A histidine lying in a strand, at a site rich in methionine and valine and dotted with acidic residues, is the landmark of this target, PTS sugar transporter subunit IIA from Clostridiaceae.

The target sequence is: MFSFLKKKEKGLELKAYLSGEIIDITEVNDEVFSSKMMGDGVAIIPTTNLVKSPADGEITVVMSESKHAVGIRFENGVEALIHVGIDTVSMNGQGFEVFVKEGDKVKQGDNLIKFDPGLIKEKGFVADTMLVITNHLDYPSMELITGNEVYAGESTVVKF

The starting design, a helical minibinder of 64 residues, is: NSLFIKLQDLLIFRVKRLGHTYGKDIKVLQDTYAEVKAAKTVKQLRALKEKIQTIAADLKAAHQ

All structures and binding effects described here are computed predictions rather than measurements.

The binder meets the target mainly through helix 1, with some contact from helix 3. Each variant carries one or more mutations in the binder and is compared with the parent sequence, meaning the best design so far. Only an improvement replaces the parent sequence.

Is there any binding penalty from Lys16Glu together with His20Ser?

Result: Yes, a penalty is predicted. In the parent sequence, Lys16 on helix 1 rests against target Val61, hydrogen-bonds to the backbone of Val62 and forms a salt bridge with Glu102. Binder His20, a turn further along, hydrogen-bonds to target Glu58 and touches Thr60. The variant cannot be placed reliably on the target. Charge repulsion at position 16 and serine's short reach are both plausible causes, but their effects cannot be separated.

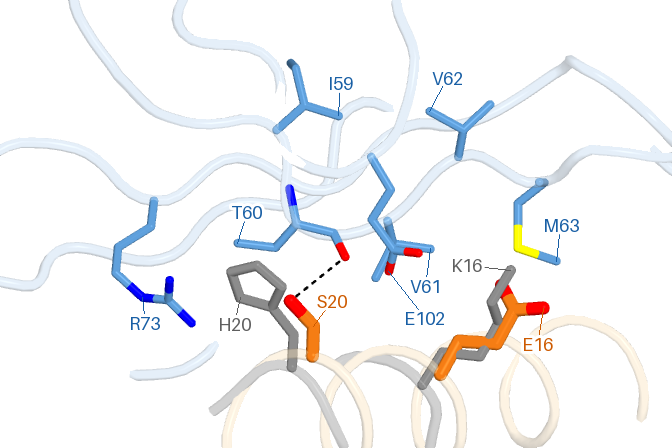
Lys16Glu and His20Ser are shown near target Thr60, Val61, Val62 and Glu102, with old side chains in gray, new ones in orange and target residues in blue. These views use one predicted model apiece and draw its polar contacts as dashes; a bond that most other predictions lack is treated as absent in the text.

Does Arg17Pro help or hurt?

Result: It hurts predicted binding. Arg17 on helix 1 forms a salt bridge with target Glu79, whereas proline simply lies against Glu79 and Val61. Contacts also shift along the helix, and binder Asp9 loses its hydrogen bond to target His68. Proline lacks the backbone hydrogen that a regular helix uses, so distortion may add to the cost.

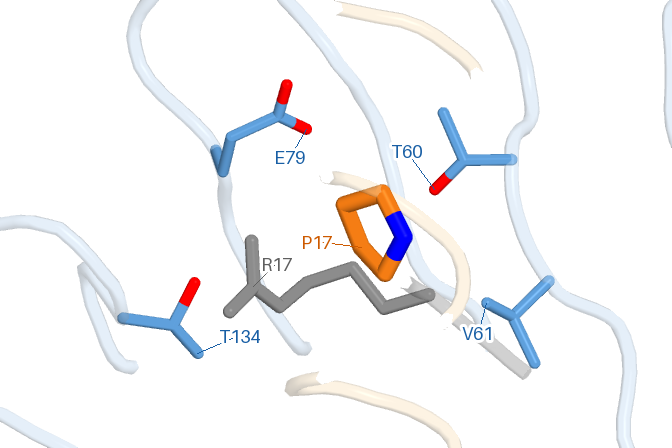
Arg17Pro is shown with target Thr60, Val61, Glu79 and Thr134.

Does the Arg14Val variant outperform the parent sequence at binding?

Result: Yes, it is predicted to outperform, and Val14 is carried forward. Arg14 on helix 1 hydrogen-bonds to the backbone of target Met37 and leans on Met38, while valine only grazes Met38. The contacts do not explain the gain.

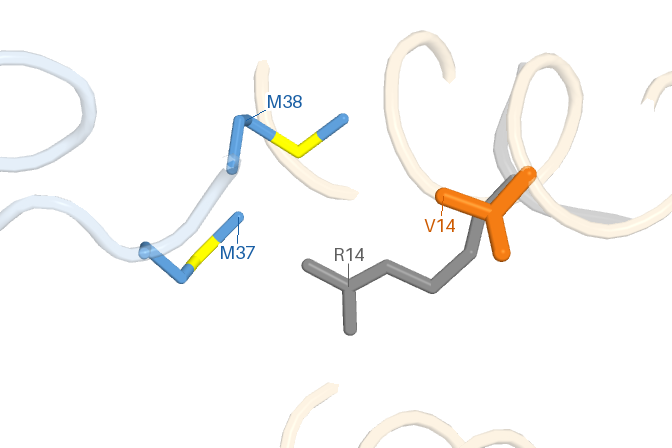
Arg14Val is shown beside target Met37 and Met38.

How does predicted affinity change with Arg17Phe?

Result: Predicted affinity falls sharply. The mutation removes the charge that pairs with target Glu79, and no trustworthy bound arrangement emerges. A rigid, nonpolar ring is probably a poor neighbour for a carboxylate, which needs water or hydrogen-bond donors around it.

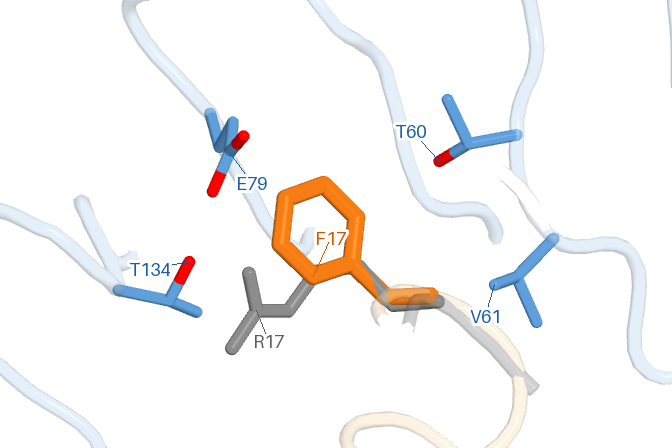
Arg17Phe is shown with target Val61, Glu79 and Thr134.

Does Phe13Trp carry any binding penalty?

Result: Yes, it carries a predicted penalty. Phe13, in the middle of helix 1, sits in a hydrophobic patch formed by target Met38, Val61, Met63, Gly71 and Leu81. Tryptophan keeps most of these partners and reaches target Ala80 and Thr134, but gives up Met38. The larger ring seems to fit less well even though it extends further.

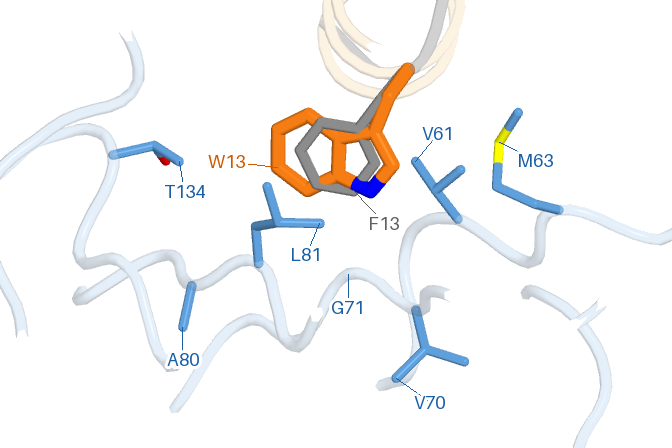
Phe13Trp is shown among target Val61, Met63, Gly71, Ala80, Leu81 and Thr134.

Do Leu10Tyr and His20Ile together help or hurt?

Result: They hurt predicted binding badly. On helix 1, Leu10 nestles against target Phe33 and Met38, and His20 hydrogen-bonds to target Glu58. The variant's position on the target is too uncertain to show new contacts. Tyrosine brings bulk and a hydroxyl to a nonpolar spot, and the isoleucine side chain cannot hydrogen-bond, so either mutation could be responsible.

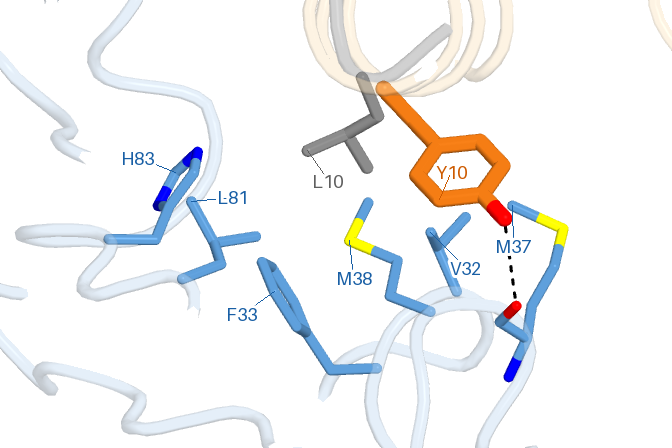
Leu10Tyr is shown with target Val32, Phe33, Met38, Leu81 and His83.

Does the Phe13Ile variant bind better than the parent sequence?

Result: No, it is predicted to underperform. Isoleucine retains target Met63 and Leu81 but no longer reaches Met38, Val61 or Gly71, and binder Lys16 loses its hydrogen bond to the target backbone. With both a larger and a smaller hydrophobic residue falling short, the patch appears to favor the size and flat shape of phenylalanine.

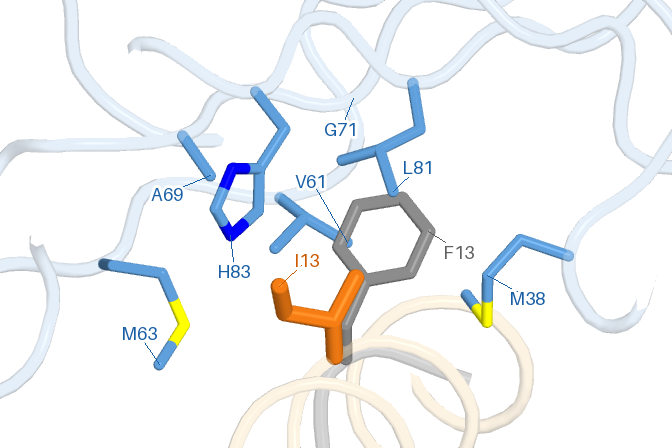
Phe13Ile is shown among target Met38, Val61, Met63, Gly71 and Leu81.

What happens to predicted affinity with Ile5Gln?

Result: Predicted affinity holds steady, and Ile5 stays. Near the start of helix 1, isoleucine touches target Val89. Glutamine keeps that contact, adds target Ser90 and hydrogen-bonds to Asn92. At the rim of an interface, a new hydrogen bond may merely replace one made with water, which could be why it brings no clear gain.

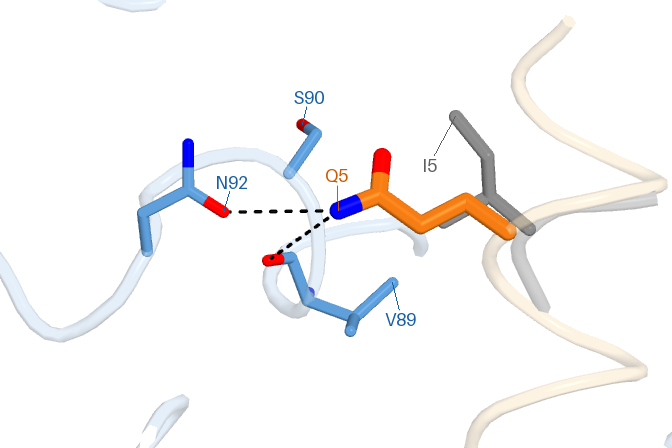
Ile5Gln is shown beside target Val89, Ser90 and Asn92.

Is there any binding penalty from combining Lys6His and Leu7Phe?

Result: Yes, a large penalty is predicted. Lys6 on helix 1 forms salt bridges with target Asp30 and Asp87. Histidine, shorter and mostly uncharged, hydrogen-bonds to Asp30 and touches target Val32 and Phe33, but makes neither bridge. At binder position 7, leucine and phenylalanine both lie against target Met37. The lost charge pairing is the more visible explanation, although neither mutation is tested alone.

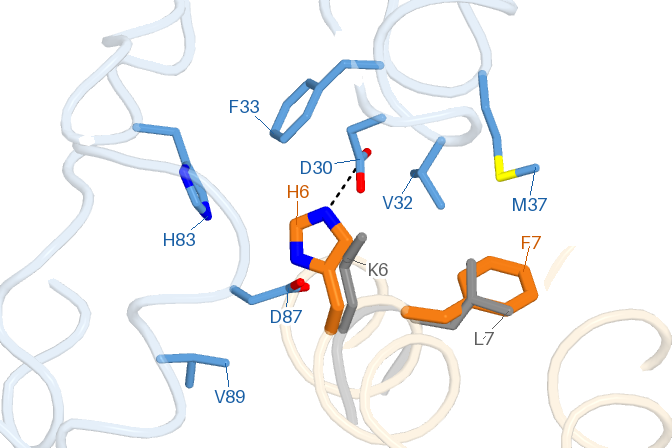
Lys6His and Leu7Phe are shown with target Asp30, Val32, Phe33, Met37 and Asp87.

Does Lys16Tyr help or hurt?

Result: It hurts, and the predicted loss is large. Tyrosine stays against target Val61 and reaches Met63, but lysine's hydrogen bond to the Val62 backbone and its salt bridge with Glu102 disappear. Binder His20 also loses its packing against target Glu58. The ring's added contact apparently cannot make up for these losses.

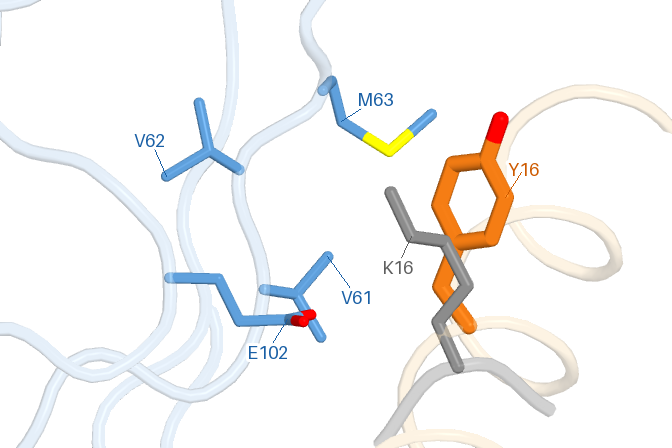
Lys16Tyr is shown with target Val61, Val62, Met63 and Glu102.

Does the Arg17Gln variant outperform the parent sequence?

Result: Yes, it outperforms in predicted binding, and Gln17 joins Val14 in the parent sequence. In place of arginine's salt bridge with target Glu79, glutamine fits against both Glu79 and Thr134 and hydrogen-bonds to each. A compact amide seems to suit this polar spot better than a long charged side chain, while offering hydrogen bonds that proline and phenylalanine cannot.

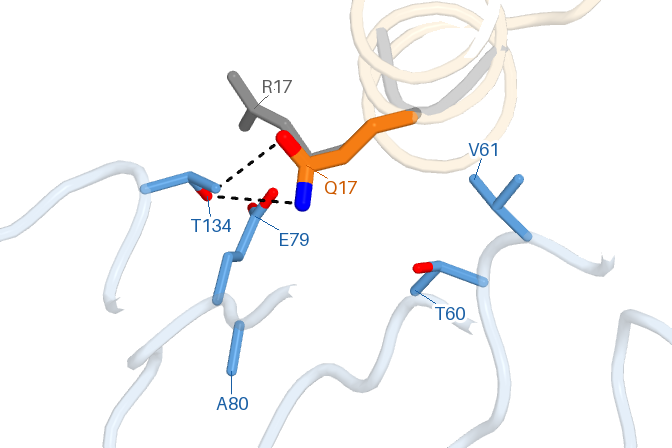
Arg17Gln is shown with target Val61, Glu79, Ala80 and Thr134.

How does predicted affinity respond to Lys16Leu?

Result: Predicted affinity holds steady, so Lys16 remains. Leucine keeps the contact with target Val61 but loses the polar links to Val62 and Glu102. Meanwhile, binder His20 gains a hydrogen bond to target Glu102, and binder Lys24 forms a salt bridge with it. These neighbours may compensate for the missing lysine, an adjustment not seen with tyrosine.

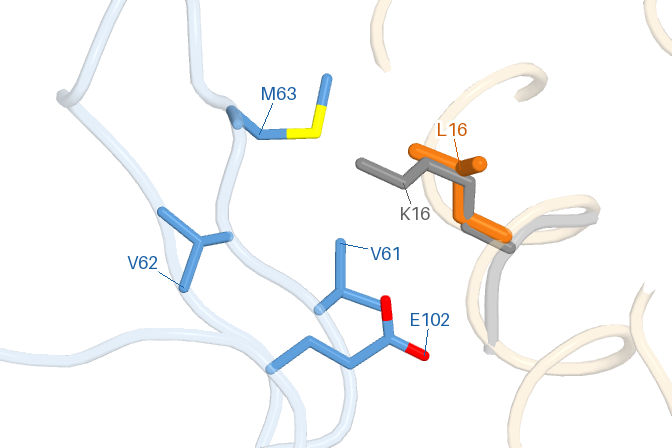
Lys16Leu is shown with target Val61, Val62, Met63 and Glu102.

Do Leu7Phe and Leu10Gln together bring any binding penalty?

Result: Yes, the predicted penalty is heavy. Binder position 7 keeps its contact with target Met37. Gln10 still touches target Met38 but exchanges Phe33 for Val32. Burying a polar amide among nonpolar side chains is probably costly. However, Leu7Phe also appears in an earlier unfavorable pair and may share the blame.

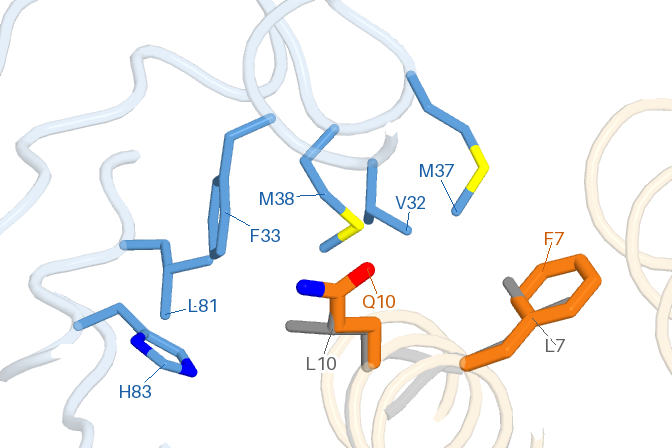
Leu7Phe and Leu10Gln are shown with target Val32, Phe33, Met37 and Met38.

Does Lys49Ile help or hurt?

Result: Neither, as predicted binding is about the same, and Lys49 stays. This residue reaches target Met37 from helix 3, and isoleucine does so too. Elsewhere, binder Leu7 gains contact with target Val32, while binder Gln17 loses its hydrogen bond to target Glu79. The positive charge at position 49 appears dispensable.

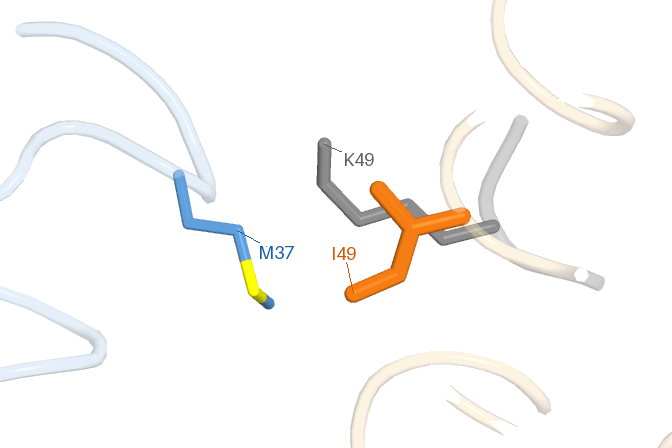
Lys49Ile is shown beside target Met37.

Does the Ser2Arg variant outperform the parent sequence at binding?

Result: Yes, it is predicted to outperform, and Arg2 is carried forward. At the tip of helix 1, serine makes only glancing contact with target Asp87. Arginine extends along Asp87 and reaches target Phe125, while binder Leu7 gains contact with target Val32. The longer reach probably accounts for the benefit. A positive charge may also suit this acidic neighbourhood, although no salt bridge is modelled for Arg2.

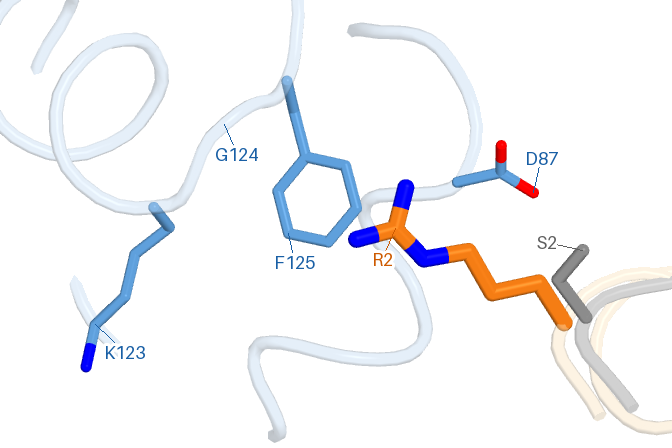
Ser2Arg is shown with target Asp87, Lys123, Gly124 and Phe125.

With Arg2 now in place, how does Lys16Leu change predicted affinity?

Result: Predicted affinity again holds steady, and Lys16 is retained. Leucine preserves the contact with target Val61 and gives up the bonds to Val62 and Glu102, and binder His20 once more hydrogen-bonds to that glutamate. The repeat suggests that lysine's polar contacts can be spared when another residue attends to target Glu102.

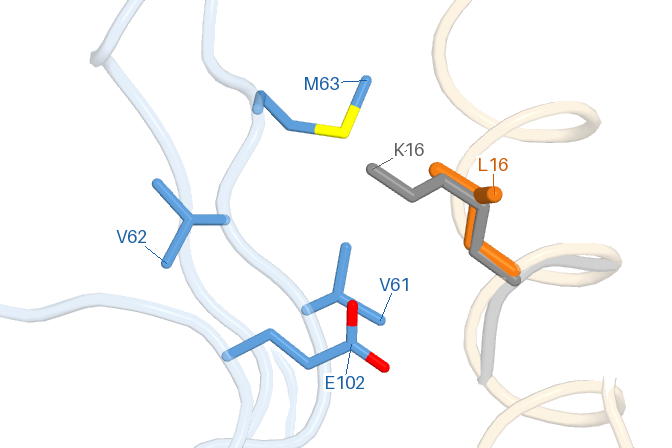
Lys16Leu is shown beside target Val61, Val62, Met63 and Glu102.

Is there any binding penalty from Lys16Ile?

Result: Yes, a penalty is predicted. Like leucine, isoleucine touches target Val61 and loses the links to Val62 and Glu102. This time no neighbour picks up the glutamate, and the only gain is a contact between binder Phe13 and target Val70. Isoleucine branches next to the backbone and is less favorable in a helix than leucine, which may also help to separate these isomers.

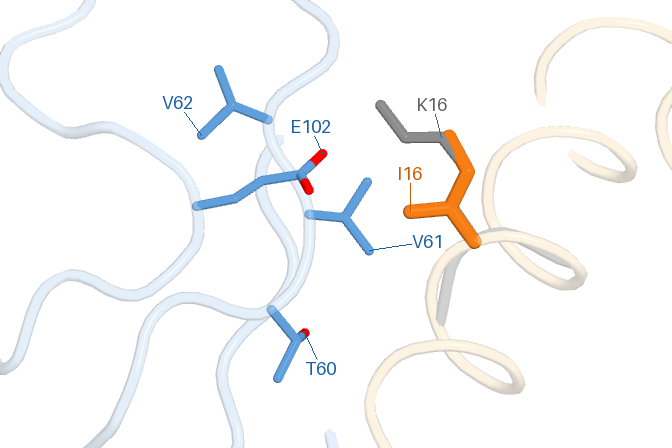
Lys16Ile is shown with target Thr60, Val61, Val62 and Glu102.

Does pairing Asp9Val with Leu10Phe help or hurt?

Result: It hurts predicted binding severely. Asp9 on helix 1 hydrogen-bonds to target His68 and rests against Val89, whereas valine only brushes Val89 and Met63. Binder Phe10 keeps target Met38 but trades Phe33 for Leu81. Binder Arg2 also loses its contacts with target Asp87 and Phe125, suggesting that the start of the helix is displaced. The lost hydrogen bond, the bulkier ring or both could be the cause.

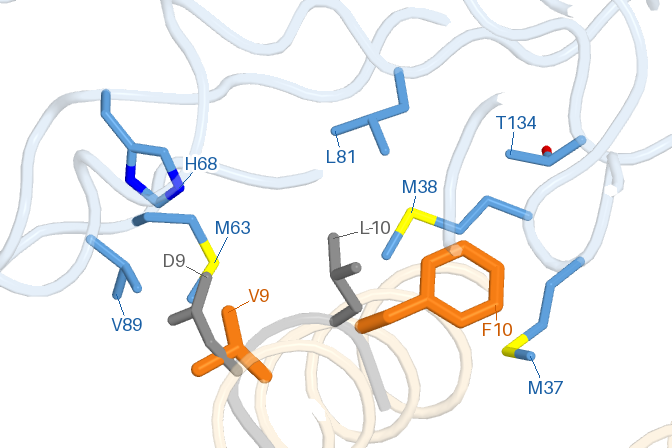
Asp9Val and Leu10Phe are shown with target Met38, Met63, His68, Leu81 and Val89.

What change in predicted affinity follows from Val14Arg together with Lys49His?

Result: Predicted affinity rises, and both mutations are kept. Val14 touches target Met38, and the restored arginine reaches both Met38 and Thr134. On helix 3, His49 keeps lysine's contact with target Met37 and adds a hydrogen bond to its backbone, a role that Arg14 fills in the starting design. Binder Lys60 also settles against target Asp138. This new division of labour may explain why arginine is acceptable here after ranking below valine earlier, but neither mutation can be credited alone.

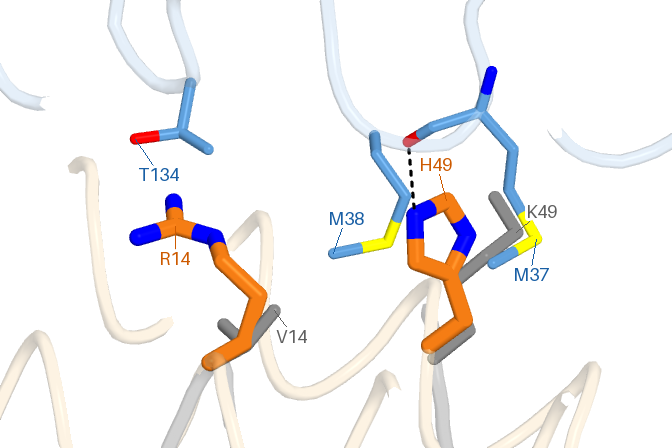
Val14Arg and Lys49His are shown with target Met37, Met38 and Thr134.

This variant is the best of the series, with far better predicted binding than the starting design and a confidently modelled interface. Because position 14 has returned to arginine, its net mutations are Ser2Arg, Arg17Gln and Lys49His.

Its sequence is: NRLFIKLQDLLIFRVKQLGHTYGKDIKVLQDTYAEVKAAKTVKQLRALHEKIQTIAADLKAAHQ

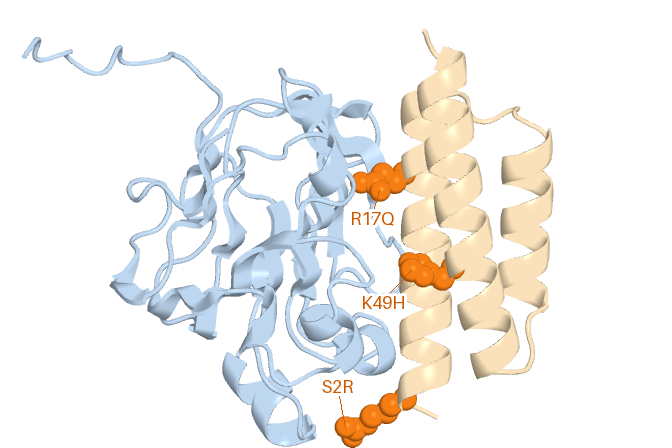
The whole final complex is shown with the target in pale blue, the binder in pale orange and the side chains that differ from the start as orange spheres.

Against this target, the predictions favor a helix with a closely fitted hydrophobic centre and polar residues on either side. Binder Phe13 covers the patch around target Val61, Met63, Gly71 and Leu81, and does better than tryptophan or isoleucine. Binder Leu10 meets target Phe33 and Met38. Around them, binder Lys6 pairs with target Asp30 and Asp87, binder Asp9 with target His68, and binder His20 with target Glu58. These residues look worth keeping, although the evidence for positions 6, 9, 10 and 20 comes only from paired mutations.

The predictions also favor a long arginine at binder position 2, reaching target Asp87 and Phe125, and a hydrogen-bonding glutamine at 17, near target Glu79 and Thr134. Arg14 and His49 are favored as a pair against the target's Met37 and Met38 loop. Position 16 accepts lysine or leucine, in both cases with target Glu102 given a polar partner. The substitutions to avoid are proline or phenylalanine at 17, tyrosine or isoleucine at 16, a change of size at 13 and, more tentatively, a polar or aromatic side chain at 10 or the loss of positive charge at 6.